The target is the BRCT domain of rat Mediator of DNA damage checkpoint protein 1.

Target sequence: RERRLLEDYEIHVTPGVQPPPPQMGEIISCCGGTVLPSMPHSYKLHRVVITCTEDLPRCAIASRLGLPLLSPEFLLTGVLKQEATPEAFVLS

Starting nanobody, numbered sequentially along the chain: EVQLLESGGGLVQPGGSLRLSCAASGFTSSIIGLSWVRQAPGKGPEWVSGIFLRSGNTYYADSVQGRFTISRDNSKNTLYLQMNSLRAEDTAVYYCARDAFFLGLLSSEAFGSVSRGQGTLVTVSS

Computed backbone of the complex, before any changes:
């Protein structure tokens, strides 16, 4: 089976992100990823939170669990380059 | 490799209408959307509108919502932008681009990596 760019990724997008979560969600799905509609409460490899500075207070649980908190550029640049490199886009 | 060619630009008076066309070919399975991006003289790129190829869902920048309509003729592989109620601030070179419908407020460096045509100039002036 052909490997998709975001195969095995599970991604939550926080409300203040630009582009907004509906548009980000469609990009994630088109790339083979899974959109998580709410903040995840458990760790898993390739489970990440796309967020912004304004939303960091919402991410306390995710941070405590060790989930990567990533800028929107992870997704936007990743699509353009066809590369998923979460370590390059960590916010905190 | 996708090939994109814009046309339909020109001089129009404020309040007027214009329809831009983009002939597209060479699609690959990795392309998720097509969009219009504009760049006014001396300004950075601004995302205008986009359409997702799989769903057909369309999105618009707030500055053009209600005035511009993106559409696509699948039989001719042609993307359109219908521009109504044009204003002087709509003056720009308009580009048709792959996977770029989210770039206008983010990074000019990302715009440099975008597959796009040569652009078509729209001038709105009385």

All structures and binding effects described here are computed, not measured.

## Variant 1: I32G/D99T/F102L

The prediction for I32G/D99T/F102L is that binding is sharply down from the starting design, our first template. In the template, I32 in the binder's CDR1 rests against the target's I27 and C30, while D99 and F102 in CDR3 meet the target's V79 and L76, respectively. The variant has no reliable pose. Removing one hydrophobic side chain and shrinking another may leave this greasy surface poorly covered, but the three mutations cannot be judged separately.

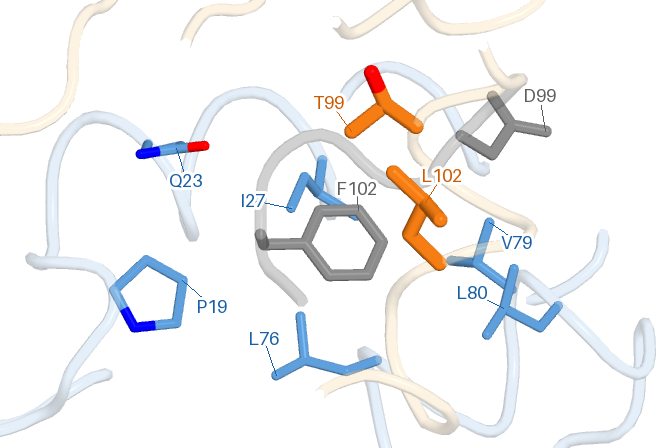
F102L and D99T laid onto the template's pose, with old side chains in gray, new ones in orange and target residues, including I27, L76 and V79, in blue. Throughout, dashed lines are the polar contacts of just the one model drawn; some don't hold up in repeat predictions, and the text doesn't count them.

## Variant 2: S29V/I32R/F52Y

In the presence of S29V/I32R/F52Y, predicted binding is greatly diminished. The template's S29 only grazes the target's E2, but I32 covers the target's I27 and C30, and F52 in CDR2 lies across the target's Q23, E26 and I27. The variant cannot be placed with confidence. A charged arginine on a nonpolar patch is a plausible problem, as is the added hydroxyl at 52.

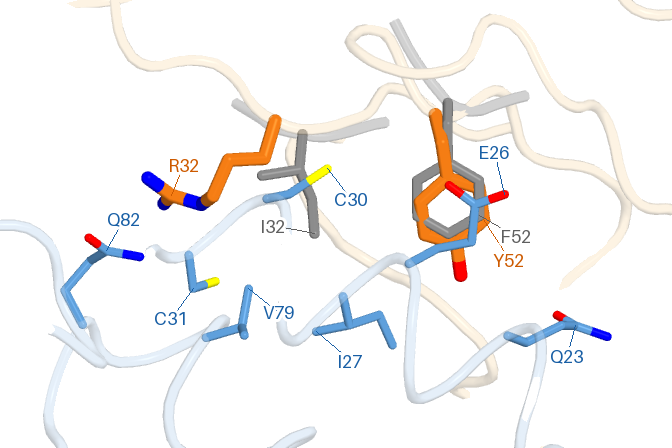
I32R and F52Y, with target residues including Q23, E26, I27 and C30.

## Variant 3: D99M

D99M is a predicted loss for binding. The binder's aspartate sits against the target's V79, so a hydrophobic replacement might look like a natural match, yet no dependable pose emerges. Methionine may be too long for the space, or aspartate may help hold CDR3 in shape. The contact with V79 does not settle the question.

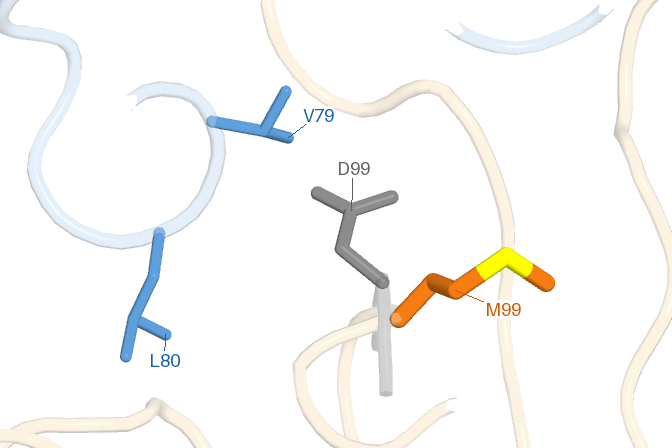
D99M beside the target's V79 and L80.

## Variant 4: F52Y/R54V/F102L

For F52Y/R54V/F102L, the computed verdict is a severely impaired binder. R54V removes a positive charge near the target's R4, which in principle relieves repulsion. The other mutations alter the ring lying on the target's Q23, E26 and I27 and remove the one touching its L76. The variant's position is uncertain, and any electrostatic benefit seems to be outweighed.

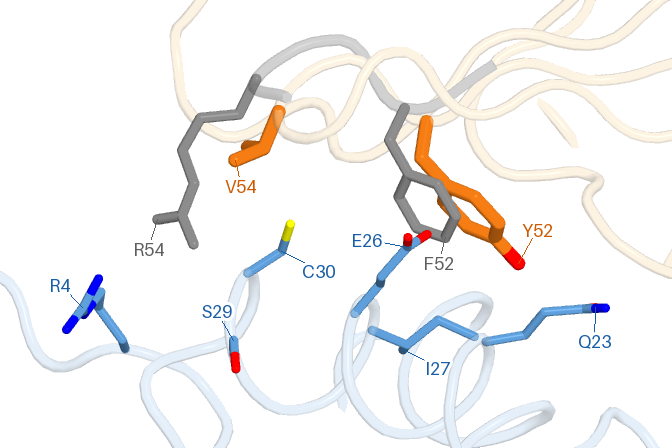
F52Y and R54V, with target residues including R4, Q23, E26 and I27.

## Variant 5: F102R

With F102R in place, the target is predicted to be engaged about as well as by the template, which stays unchanged. Phenylalanine contacts the target's L76, whereas arginine leans on P19 in a target loop. Elsewhere, the binder's N57 stops packing against the target's E26, and Y59 loses its hydrogen bond to that residue. Arginine's long aliphatic stem may supply enough alternative packing to break even.

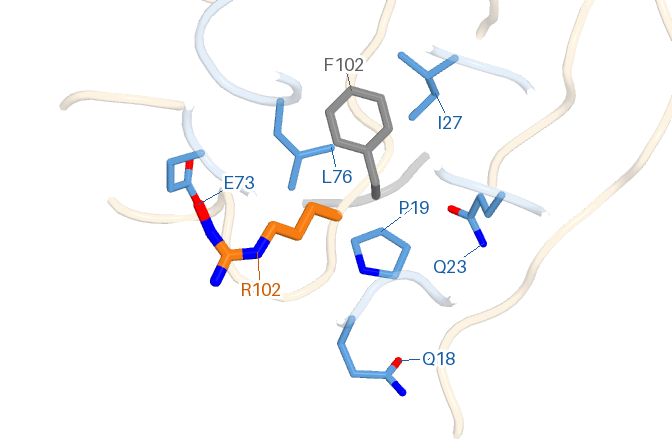
F102R among target residues including P19, Q23, E73 and L76.

## Variant 6: F52D

The call for F52D is that predicted binding is far down. The binder gives up a broad ring that spans Q23, E26 and I27 on a target helix, and no convincing pose remains. Aspartate offers little nonpolar surface and would bring a negative charge close to E26, so lost packing and repulsion may both contribute.

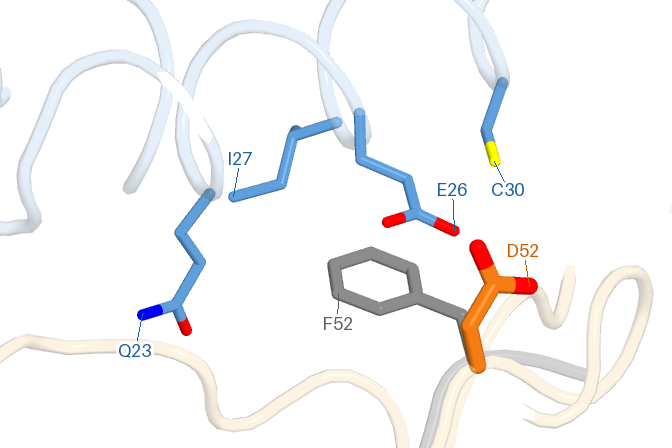
F52D laid onto the template's pose, by the target's Q23, E26, I27 and C30.

## Variant 7: F52Y

With F52Y alone, binding appears diminished in the prediction. Tyrosine keeps the ring that meets the target's Q23, E26 and I27, and it costs less than aspartate does, but the variant still lacks a trustworthy pose. A hydroxyl needs both room and a hydrogen bond partner when buried, and this site may fail to provide them.

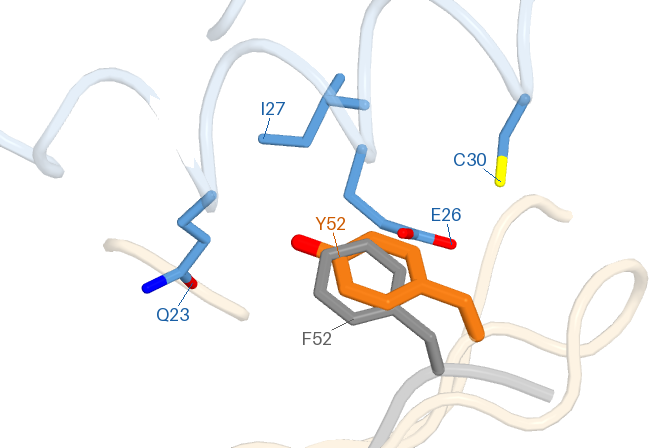
F52Y next to the target's Q23, E26, I27 and C30.

## Variant 8: F52K/R54I/S55Y

F52K/R54I/S55Y is a large loss for modelled binding. This rewrite of CDR2 removes the like charge near the target's R4, but also takes away the F52 ring and the serine that hydrogen bonds to the target's E26. Lysine could in theory pair with E26, though there is no reliable pose to support that. Charge complementarity seems unable to make up for the disrupted fit.

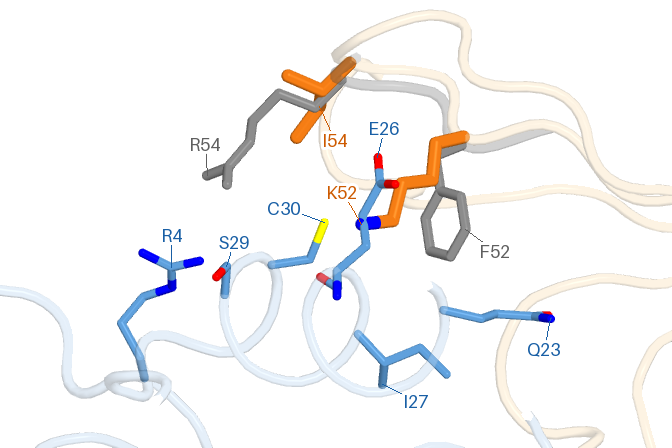
F52K and R54I laid onto the template's pose, with target residues including R4, E26 and I27.

## Variant 9: D99F

The verdict on D99F is a binder predicted to be impaired. An aromatic ring replaces the short acid beside the target's V79, and the binding geometry becomes uncertain. Methionine fares similarly, which suggests that position 99 needs either compactness or the carboxylate itself. A hydrophobic neighbour does not guarantee room for a larger hydrophobic side chain.

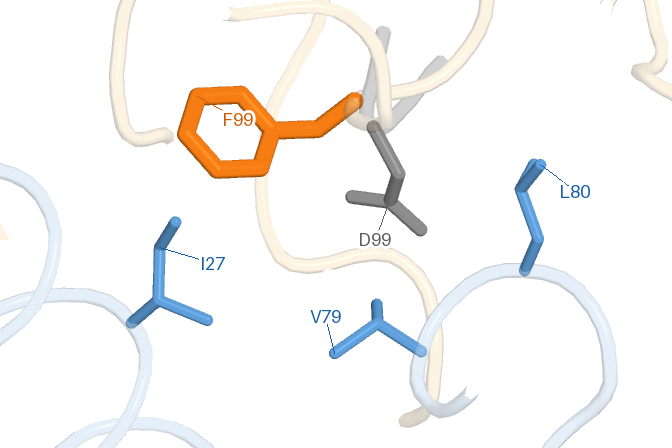
D99F with the target's I27, V79 and L80.

## Variant 10: F101T/F102L/L106M

With F101T/F102L/L106M in place, the target is expected to be engaged far less well than by the template. In the template's CDR3, F101 touches the target's I27 and F102 its L76, while L106 has no consistent partner. No clear pose survives the change. Losing both rings is a likelier cause than the conservative swap at 106, although none of these mutations is tested alone.

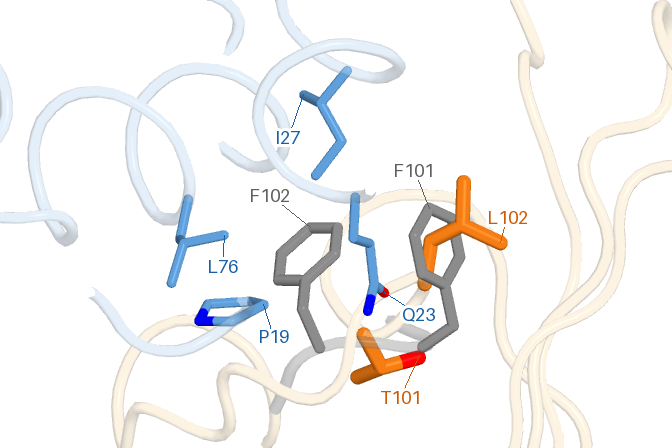
F102L and F101T laid onto the template's pose, near the target's P19, Q23, I27 and L76.

## Variant 11: S29Y/F52N/F102M

For S29Y/F52N/F102M, the computed call is that binding is steeply down. The binder's S29 makes only glancing contact with the target's E2, whereas F52 and F102 lie against the helices bearing the target's I27 and L76. New contacts cannot be assigned reliably. Given the single mutations at 52, the small, polar asparagine is a reasonable suspect, though the other changes may add to the damage.

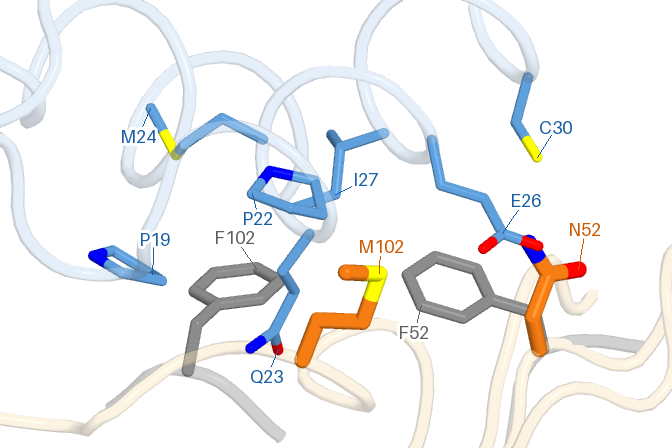
F102M and F52N laid onto the template's pose, with target residues including P19, Q23, E26 and I27.

## Variant 12: F52E/S55G/N57S

In the presence of F52E/S55G/N57S, modelled binding is much weaker. All three original residues meet the target's E26: F52 through packing, S55 through a hydrogen bond and N57 through both. Glycine has no hydroxyl to offer, serine has less reach than asparagine, and glutamate sets one acid beside another. Together they probably dismantle the arrangement around E26, and the variant finds no well-defined pose.

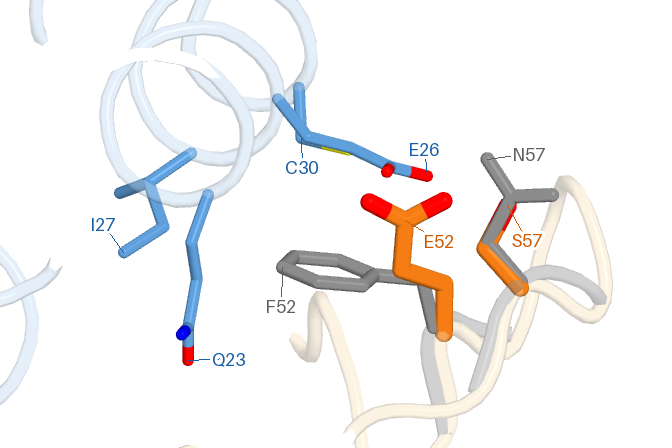
F52E and N57S laid onto the template's pose, by the target's Q23, E26, I27 and C30.

## Variant 13: S55Y

S55Y is a loss for predicted binding. The binder's serine hydrogen bonds to the target's E26, and with tyrosine the complex can no longer be modelled confidently. Both side chains carry a hydroxyl, but tyrosine holds it much farther from the backbone, so it may overshoot the carboxylate or crowd CDR2.

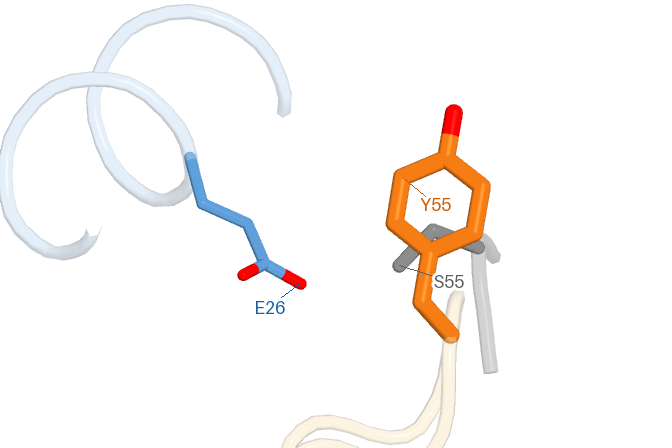
S55Y and the target's E26.

## Variant 14: F52W

For F52W, the predicted verdict is a badly impaired binder. Tryptophan preserves aromatic character over the target's Q23, E26 and I27, yet yields no credible pose. Since tyrosine also falls short, the site seems to select for the size and shape of phenylalanine, with little room for anything larger.

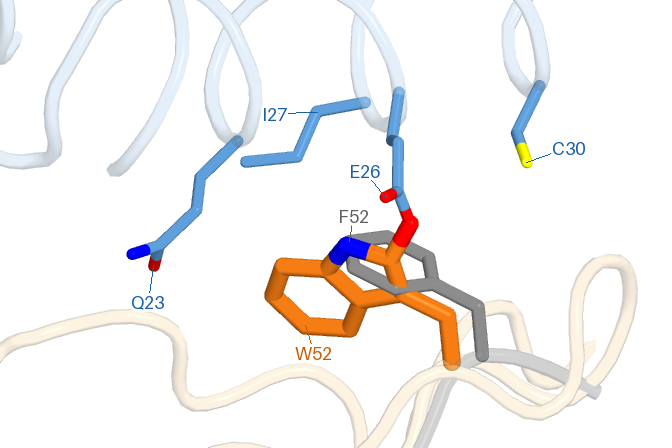
F52W beside the target's Q23, E26, I27 and C30.

## Variant 15: L106Y

With L106Y in place, the target is predicted to be engaged better than by the template. Leucine at this CDR3 position has no lasting contact with the target, while tyrosine just brushes the target's L80. So light a touch hardly explains the gain, and an effect on loop conformation is possible. This variant becomes the template.

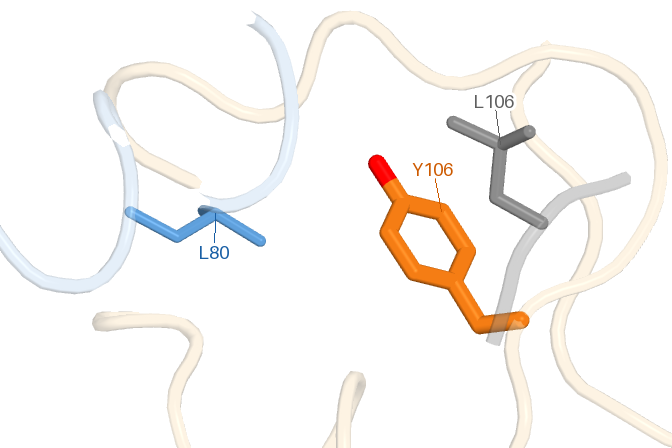
L106Y near the target's L80, with the old binder laid onto the new pose.

## Variant 16: L105Y/Y106L/A110L

The call for L105Y/Y106L/A110L is that predicted binding is far up on the new template. The binder's A110 has no steady partner, but leucine there reaches the target's T77, L80 and K81. Position 105 makes no stable contact before or after, and 106, now back to leucine, still skims L80.

Other contacts shift too. The binder's F102 gains the target's Q23 and I27, and its L103 settles against L76, while its F52 lets go of Q23 and its F101 of I27. A110L is the most direct explanation, since leucine can cover the target's L80 and the nonpolar parts of T77 and K81, but no variant isolates it. All three mutations carry forward into the next template.

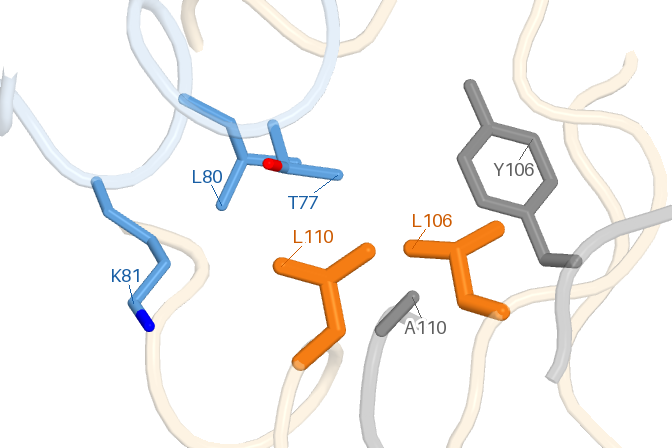
A110L and Y106L with the target's T77, L80 and K81.

## Variant 17: I32T/S55R/S113M

In the presence of I32T/S55R/S113M, computed binding is greatly diminished, so the template stands. The binder's I32 spans the target's I27, C30 and V79, but threonine keeps only C30. Arginine at 55 turns the hydrogen bond with the target's E26 into a salt bridge. Methionine at 113 rests on the target's K81, where serine only grazes L80 and K81.

Those new contacts look attractive, but an exposed salt bridge often pays little, and the lost hydrophobic cover at 32 may cost more. Bulk at 55 could also hurt, as S55Y suggests.

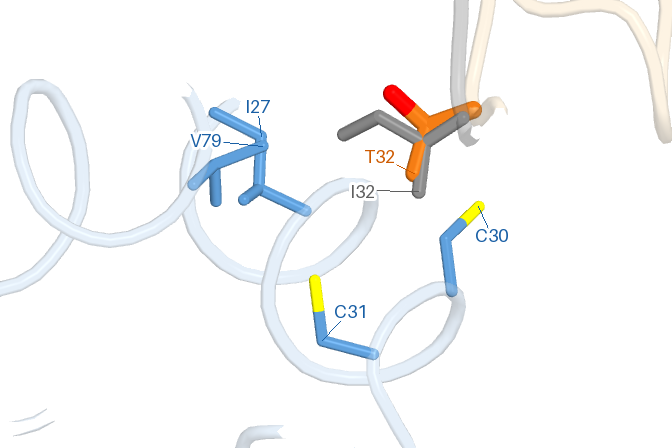
I32T with the target's I27, C30, C31 and V79.

## What this target wants

The best design overall is variant 16, predicted to bind far better than the start and modelled with a confident interface. Because position 106 returns to leucine, it differs from the start only by L105Y/A110L.

Final sequence: EVQLLESGGGLVQPGGSLRLSCAASGFTSSIIGLSWVRQAPGKGPEWVSGIFLRSGNTYYADSVQGRFTISRDNSKNTLYLQMNSLRAEDTAVYYCARDAFFLGYLSSELFGSVSRGQGTLVTVSS

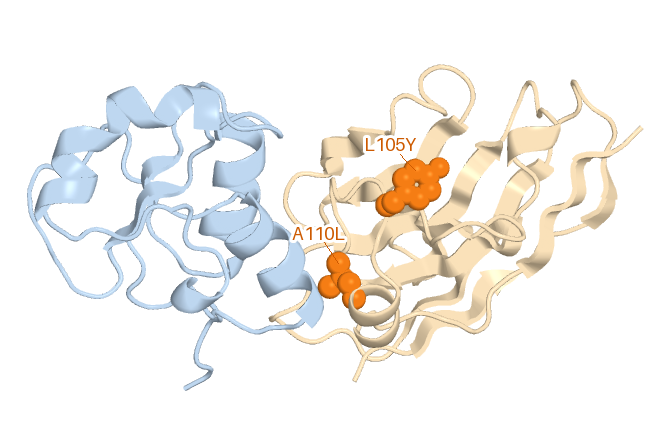
The whole final complex, with the target in pale blue, the binder in pale orange and the L105Y and A110L side chains as orange spheres.

The predictions favor a binder that covers two helical stretches of the target with well-fitted nonpolar side chains. On the stretch from Q23 to C30, the binder's F52 lies against E26 and I27, and its I32 covers I27 and C30 while reaching across to V79. The binder's Y59 and R54 add packing on Q23 and C30, respectively. Phenylalanine is preferred at 52 over every single replacement tried, while the case for isoleucine at 32 rests on combined mutations. The target's E26 is best served by short hydrogen bond donors, the binder's S55 and N57.

On the stretch from L76 to K81, the predictions favor hydrophobic reach from CDR3. The binder's L110 covers T77, L80 and K81, its V114 meets L80, and its L103 meets L76. The binder's F102 links L76 with P19, Q23 and I27, although arginine is tolerated there in the starting design. Position 99, beside the target's V79, does best as aspartate among the residues tried.

The changes to avoid, by these predictions, are added polarity, charge or size at 52, a bulky residue at 55, large hydrophobic side chains at 99 and, less certainly, small or polar residues at 32. Extra hydrophobic bulk looks most useful where CDR3 falls short of the target's surface around L80.